# Side-chain replacements in a minibinder against a conserved Sulfolobaceae protein

The target is a conserved protein from Sulfolobaceae.

Target sequence: MSLIDIMWKLVNYSIPLANDDFETYLTKDGTITEEGLNLWKDAIKAIREAYSKIDKGDKQSSFKLLSQALEKLNSIKSNKPLPPDAKVRFEEVKNNVSKAIELLKS

Starting binder: MSEREERAEELVRLLEEAVANPDDAELARRLKREYKEFARRVSGEQIDEVPRPRRRAFEAIQEVILRA

Folding the sequences together gives this model.
Amino acid sequence: MSLIDIMWKLVNYSIPLANDDFETYLTKDGTITEEGLNLWKDAIKAIREAYSKIDKGDKQSSFKLLSQALEKLNSIKSNKPLPPDAKVRFEEVKNNVSKAIELLKS
Amino acid sequence: MSEREERAEELVRLLEEAVANPDDAELARRLKREYKEFARRVSGEQIDEVPRPRRRAFEAIQEVILRA
């Protein structure tokens, strides 16, 4: 799967599904703190910007943005174990960001 | 036409309505709801198979959803 294909899937599939978990219950029931929600929002904004930069051929900016996004995603702490389905969707986002970063290194 | 293809075409039609009526918050919320239902029923492998011309429609859906 190409870099642009991974980024398209991130923006249009992986992130929307995981974002629904964050907005509908994870923050409201205290599983994720307000700080964690802000990290999530900042990360997805950076990923969407990276997608735009990749579309324009700016690999250097996109590498920086995706690296910052992954750092933010890895910094999100939970007060309780994530429900299994939410964990799967969150890990899929992190995995696809990591794959995109590896493709940008090559 | 498969059920997945029919639902995708319905999303595109709903997108067209939302774009034509940008001040209609109800259309934007409905588009968001219908997109989430579609995405939850489609596997990651199935979403990877979306033809590139239709991918632009899905990007446009996200732009509308993010503004709502």

All structures and binding changes described here are computed predictions, unconfirmed by measurement.

## Helix 4 and the target's D5, N12 and R48

The first mutant carries R52N in binder helix 4, and its predicted engagement with the target fades sharply against the starting design, which serves as the baseline. R52 forms a salt bridge with target D5. Asparagine is shorter and uncharged, and the mutant cannot be placed reliably on the target. The missing charge pair may be responsible, but without a trustworthy structure any explanation is an inference from the old contacts.

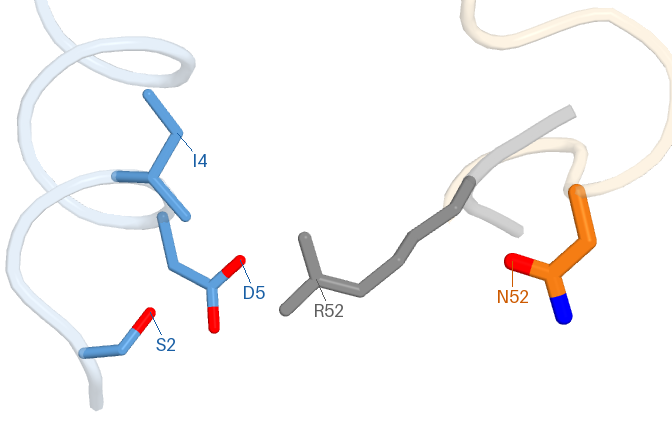
R52N laid onto the baseline's pose near target S2, I4 and D5, with the old side chain gray, the new one orange and target residues blue. Only one of the repeated predictions is pictured each time, with dashes for its possible hydrogen bonds; only those that persist from model to model count as bonds in the text.

The E63Y replacement, also in helix 4, seems to hurt predicted binding. E63 has no steady partner on the target, and the mutant's binding position is uncertain, so the contacts do not explain the loss.

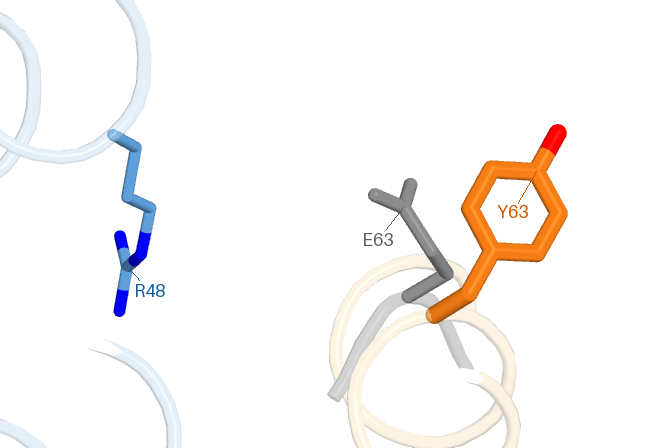
E63Y, shown with target R48.

With Q62A, one residue earlier, the modelled interaction loses much of the baseline's strength. Q62 rests against target N12. Alanine probably cannot reach that far, and no well-defined complex emerges.

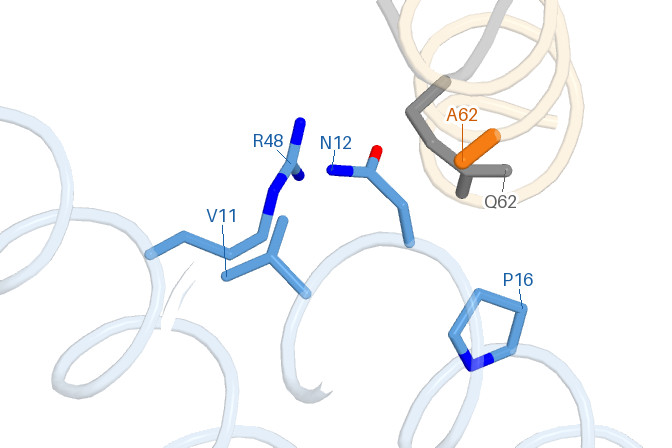
Q62A, shown with target V11, N12, P16 and R48.

## Helices 2 and 4 around the target's W8 and N12

The Y35N mutant alters binder helix 2, and its engagement is predicted to fade greatly. Y35 hydrogen-bonds to the backbone of target N12 and lies against target P16, whose ring makes a good partner for an aromatic face. Asparagine can form hydrogen bonds but lacks tyrosine's reach and surface, which may be why the mutant finds no convincing fit.

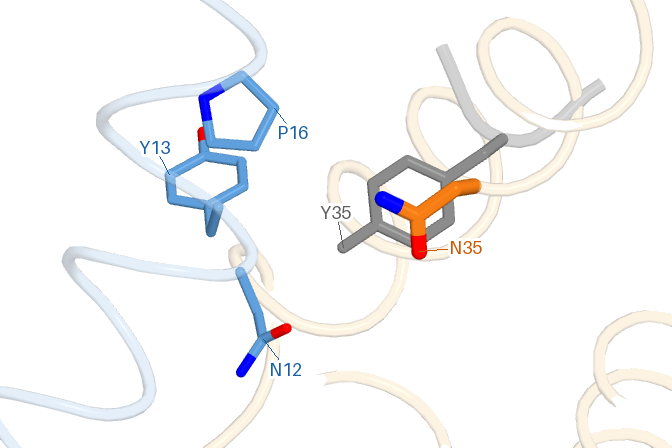
Y35N, shown with target N12, Y13 and P16.

Back in helix 4, E63G appears to hurt computed binding. The mutant's placement is unreliable, although E63 has no lasting contact to lose. Glycine may loosen the helix, but since tyrosine also does worse here, glutamate itself may contribute something the contacts do not show.

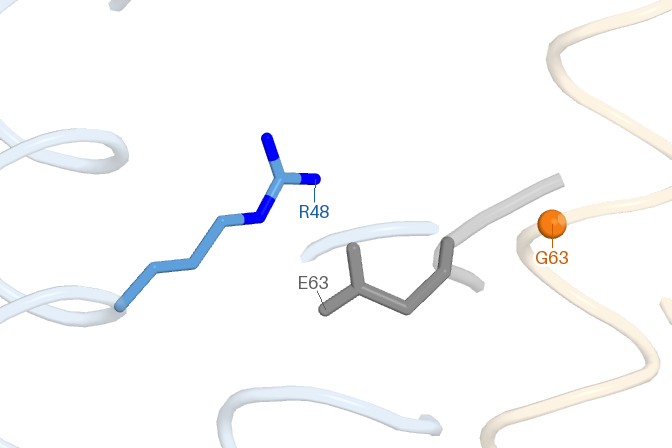
E63G, shown with target R48.

The R55L mutant, in the same helix, makes a predicted interaction far weaker than the baseline's. R55 forms a salt bridge with target D5, lies along target W8 and hydrogen-bonds to W8 through its backbone. Leucine offers a nonpolar surface but neither the charge nor the length, and the bound arrangement becomes uncertain.

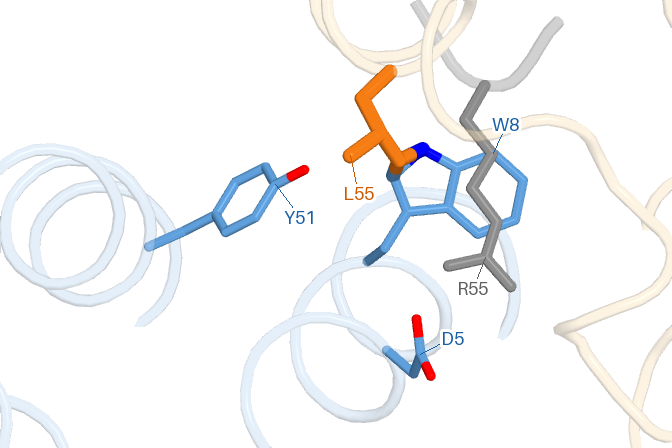
R55L, shown with target D5, W8 and Y51.

With R55M, modelled engagement fades steeply. Methionine is unbranched and flexible, closer to arginine's stem, yet it too yields no dependable complex. This suggests that a nonpolar chain beside target W8 is not enough without arginine's charged tip.

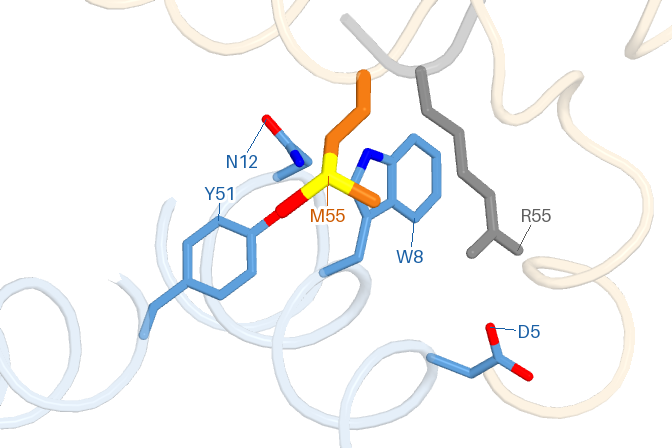
R55M, shown with target D5, W8, N12 and Y51.

## Helix 2, the following loop and the target's Y13 to D20

The V42K replacement, in the binder loop after helix 2, seems to hurt predicted binding badly. V42 hydrogen-bonds to target Y13 through its backbone, which lysine could also do in principle, yet the mutant has no clear place on the target. The contacts leave this unexplained, though valine may help shape the loop.

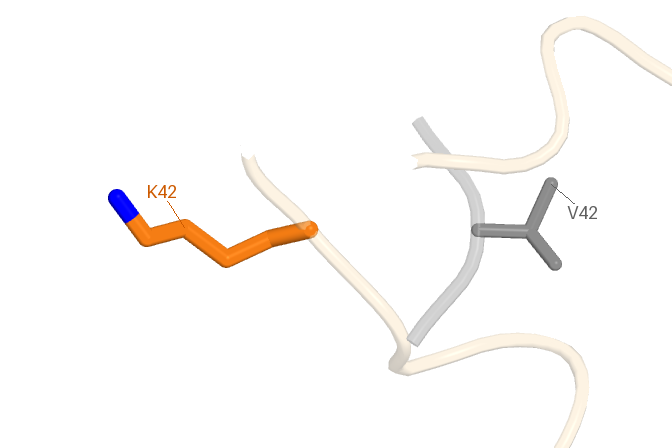
V42K laid onto the baseline's pose, with no target residue near enough to draw.

With Y35S in helix 2, the computed interaction loses a great deal of strength against the baseline. Serine keeps a hydroxyl but holds it close to the helix, probably too far from the backbone of target N12. It also has no ring to cover target P16, and the complex is poorly defined.

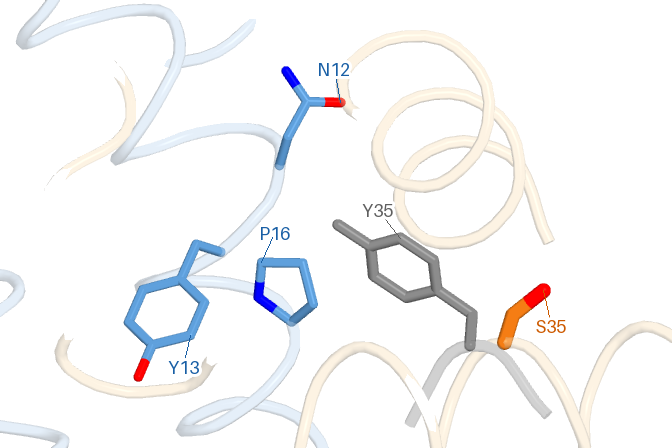
Y35S laid onto the baseline's pose, with target N12, Y13 and P16.

One turn along the helix, A39E is expected to make engagement fade sharply. A39 nestles against target Y13 and L17. Glutamate would bring bulk and charge into this largely nonpolar spot, where shedding its surrounding water is likely to be costly. No credible binding position is found.

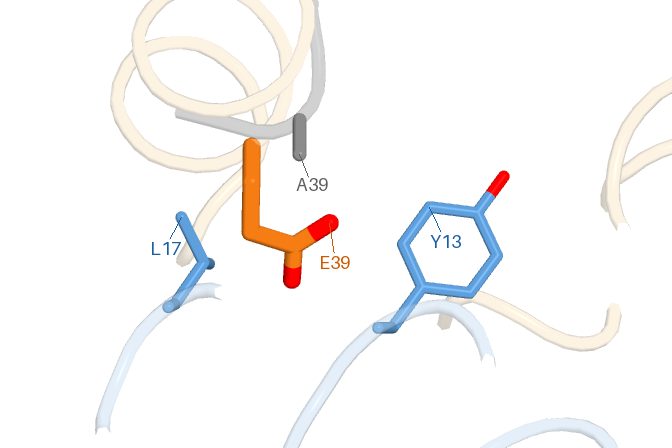
A39E, shown with target Y13 and L17.

The Y35L replacement appears to do serious harm to modelled binding. Leucine could in principle touch target P16, but its side chain cannot hydrogen-bond to the backbone of target N12, and the mutant's placement is in doubt. Together with asparagine and serine, it suggests that this position needs tyrosine's combination of ring, reach and hydroxyl.

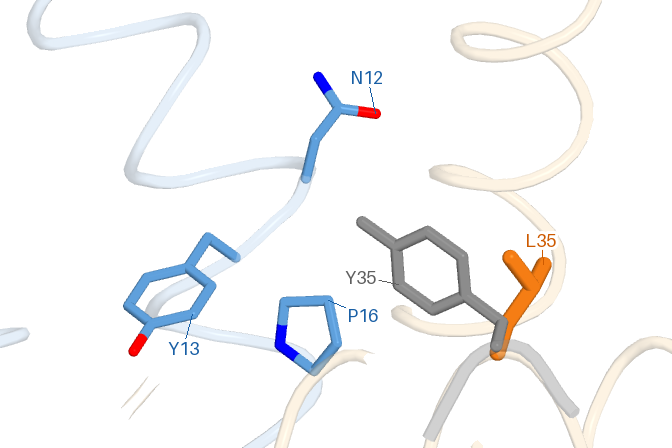
Y35L laid onto the baseline's pose, with target N12, Y13 and P16.

With K36I, next door in helix 2, the predicted interaction gains greatly in strength over the baseline. K36 lies against target D20 and forms a salt bridge with it. Isoleucine gives up the charge pair but still touches D20 and adds contact with target P16. A compact nonpolar group against proline is plausibly worth more than a salt bridge from a flexible lysine.

Elsewhere, the bridge from binder R52 to target D5 drops out of the model, so that bridge alone may not account for the R52N result. K36I is carried forward, and this mutant replaces the starting design as the baseline.

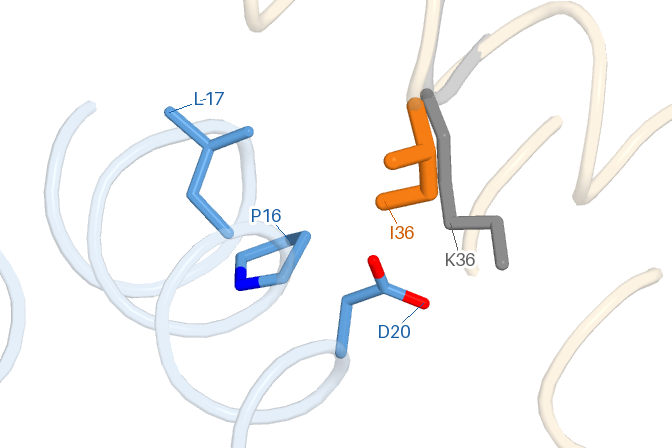
K36I, shown with target P16, L17 and D20.

At the same position, the I36F mutant's predicted engagement fades far below that of the new baseline. Phenylalanine keeps the contact with target P16 but trades D20 for L17, and the salt bridge between binder K32 and target E23 disappears. The larger ring may shift how helix 2 sits, which would make shape as important here as nonpolar character. I36 stays.

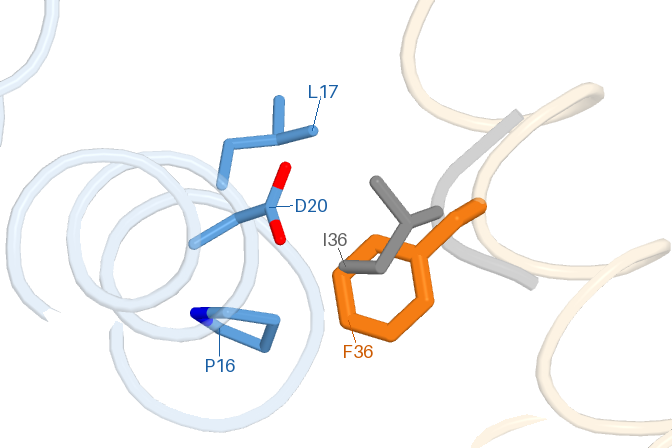
I36F, shown with target P16, L17 and D20.

## The binder helices along the target's W8, N12 and Y13

The R55Y replacement in helix 4 seems to hurt computed binding severely. Tyrosine preserves both the packing against target W8 and the backbone hydrogen bond to it, but the salt bridge with target D5 is gone. Leucine, methionine and tyrosine all lack the positive charge, making that the likeliest shared cause of their losses. R55 stays.

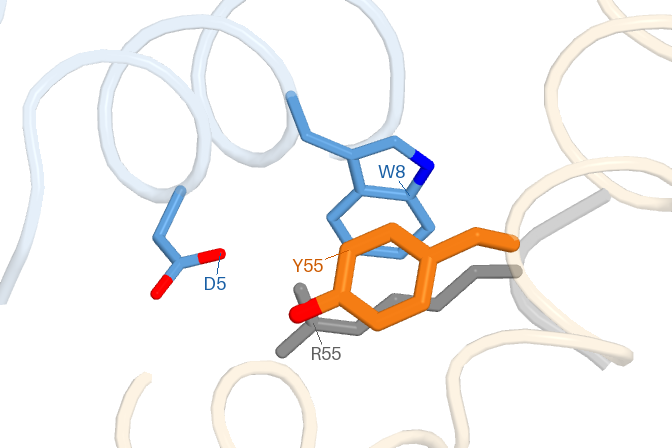
R55Y, shown with target D5 and W8.

With E59D, a turn further along helix 4, the modelled interaction gains strength over the baseline. In that baseline, E59 hydrogen-bonds to target W8 and Y51 and leans on W8. Aspartate leaves W8, keeps the bond to Y51 while settling against it, and bonds to target N12 through both side chain and backbone. Binder Y35 also regains contact with target P16.

The charge is unchanged, so the benefit probably comes from geometry, with the shorter side chain fitting better between N12 and Y51. E59D joins K36I in the baseline.

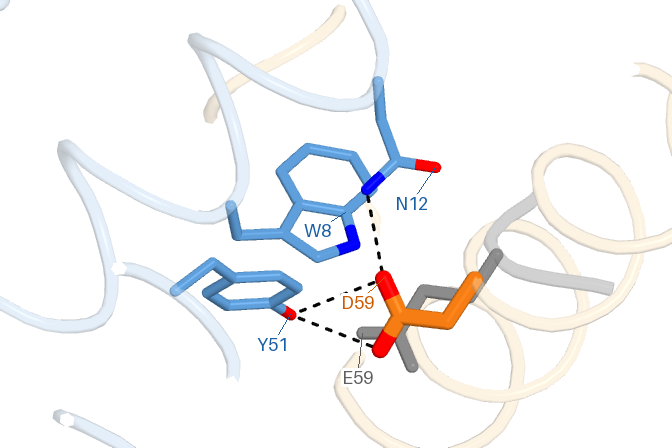
E59D, shown with target W8, N12 and Y51.

With A39M in helix 2, engagement is predicted to fade. Methionine touches target Y13 and L17, just as alanine does. Elsewhere, binder R56 gains a salt bridge with target D55, and binder F58 meets target N12, so the contacts do not account for the decline. Since glutamate also does worse here, space may simply be tight. A39 stays.

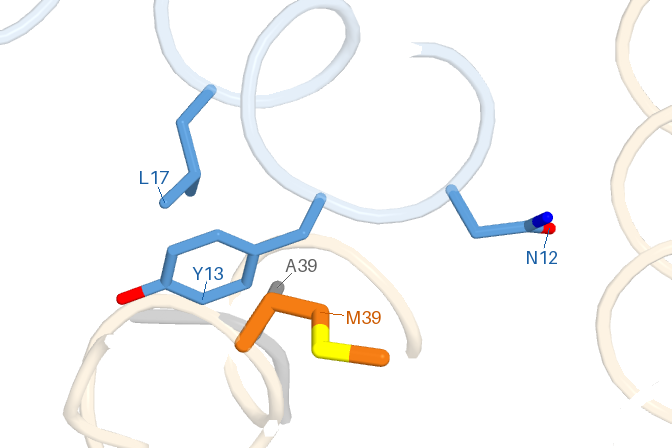
A39M, shown with target N12, Y13 and L17.

## The whole interface

The best design in the series carries K36I and E59D. It is predicted to bind far better than the starting design, and its interface is modelled with confidence.

Final binder: MSEREERAEELVRLLEEAVANPDDAELARRLKREYIEFARRVSGEQIDEVPRPRRRAFDAIQEVILRA

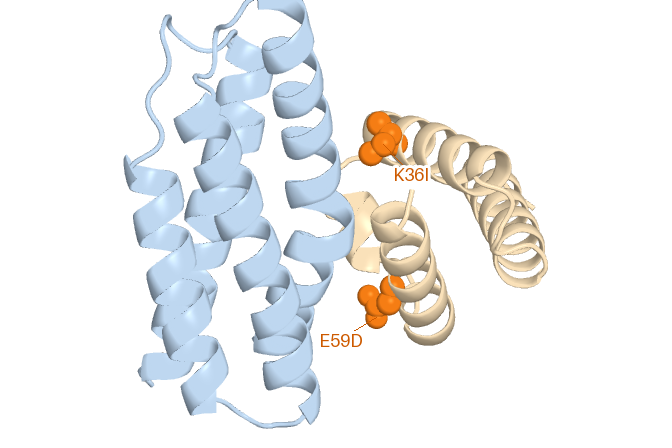
The whole final complex, with the target pale blue, the binder pale orange and the side chains from K36I and E59D as orange spheres.

On binder helix 2, the predictions favor a closely fitted, mostly nonpolar face against target Y13, P16 and L17. That means tyrosine at 35, which also reaches the backbone of target N12, a compact isoleucine at 36 and a small alanine at 39. In the following loop, valine is preferred to lysine at 42.

On helix 4, they favor arginines at 52 and 55 facing target D5, with R55 also covering target W8. A short aspartate at 59 suits target N12 and Y51, and glutamine at 62 reaches N12. Glutamate is preferred at 63, although it has no steady partner.

The modelled interface also includes binder I47, V50 and F58 around target W8. Salt bridges join binder K32 to target E23, binder R40 to target D20 and D21, and binder D48 to target K9. These binder positions are not varied, so their preferences remain untested.

The predictions argue against removing the positive charges near target D5, replacing Y35 with a smaller residue, trimming Q62, putting a bulky ring at 36, or adding size or charge at 39. They favor side chains whose length and shape match the local surface, even over those that add contacts.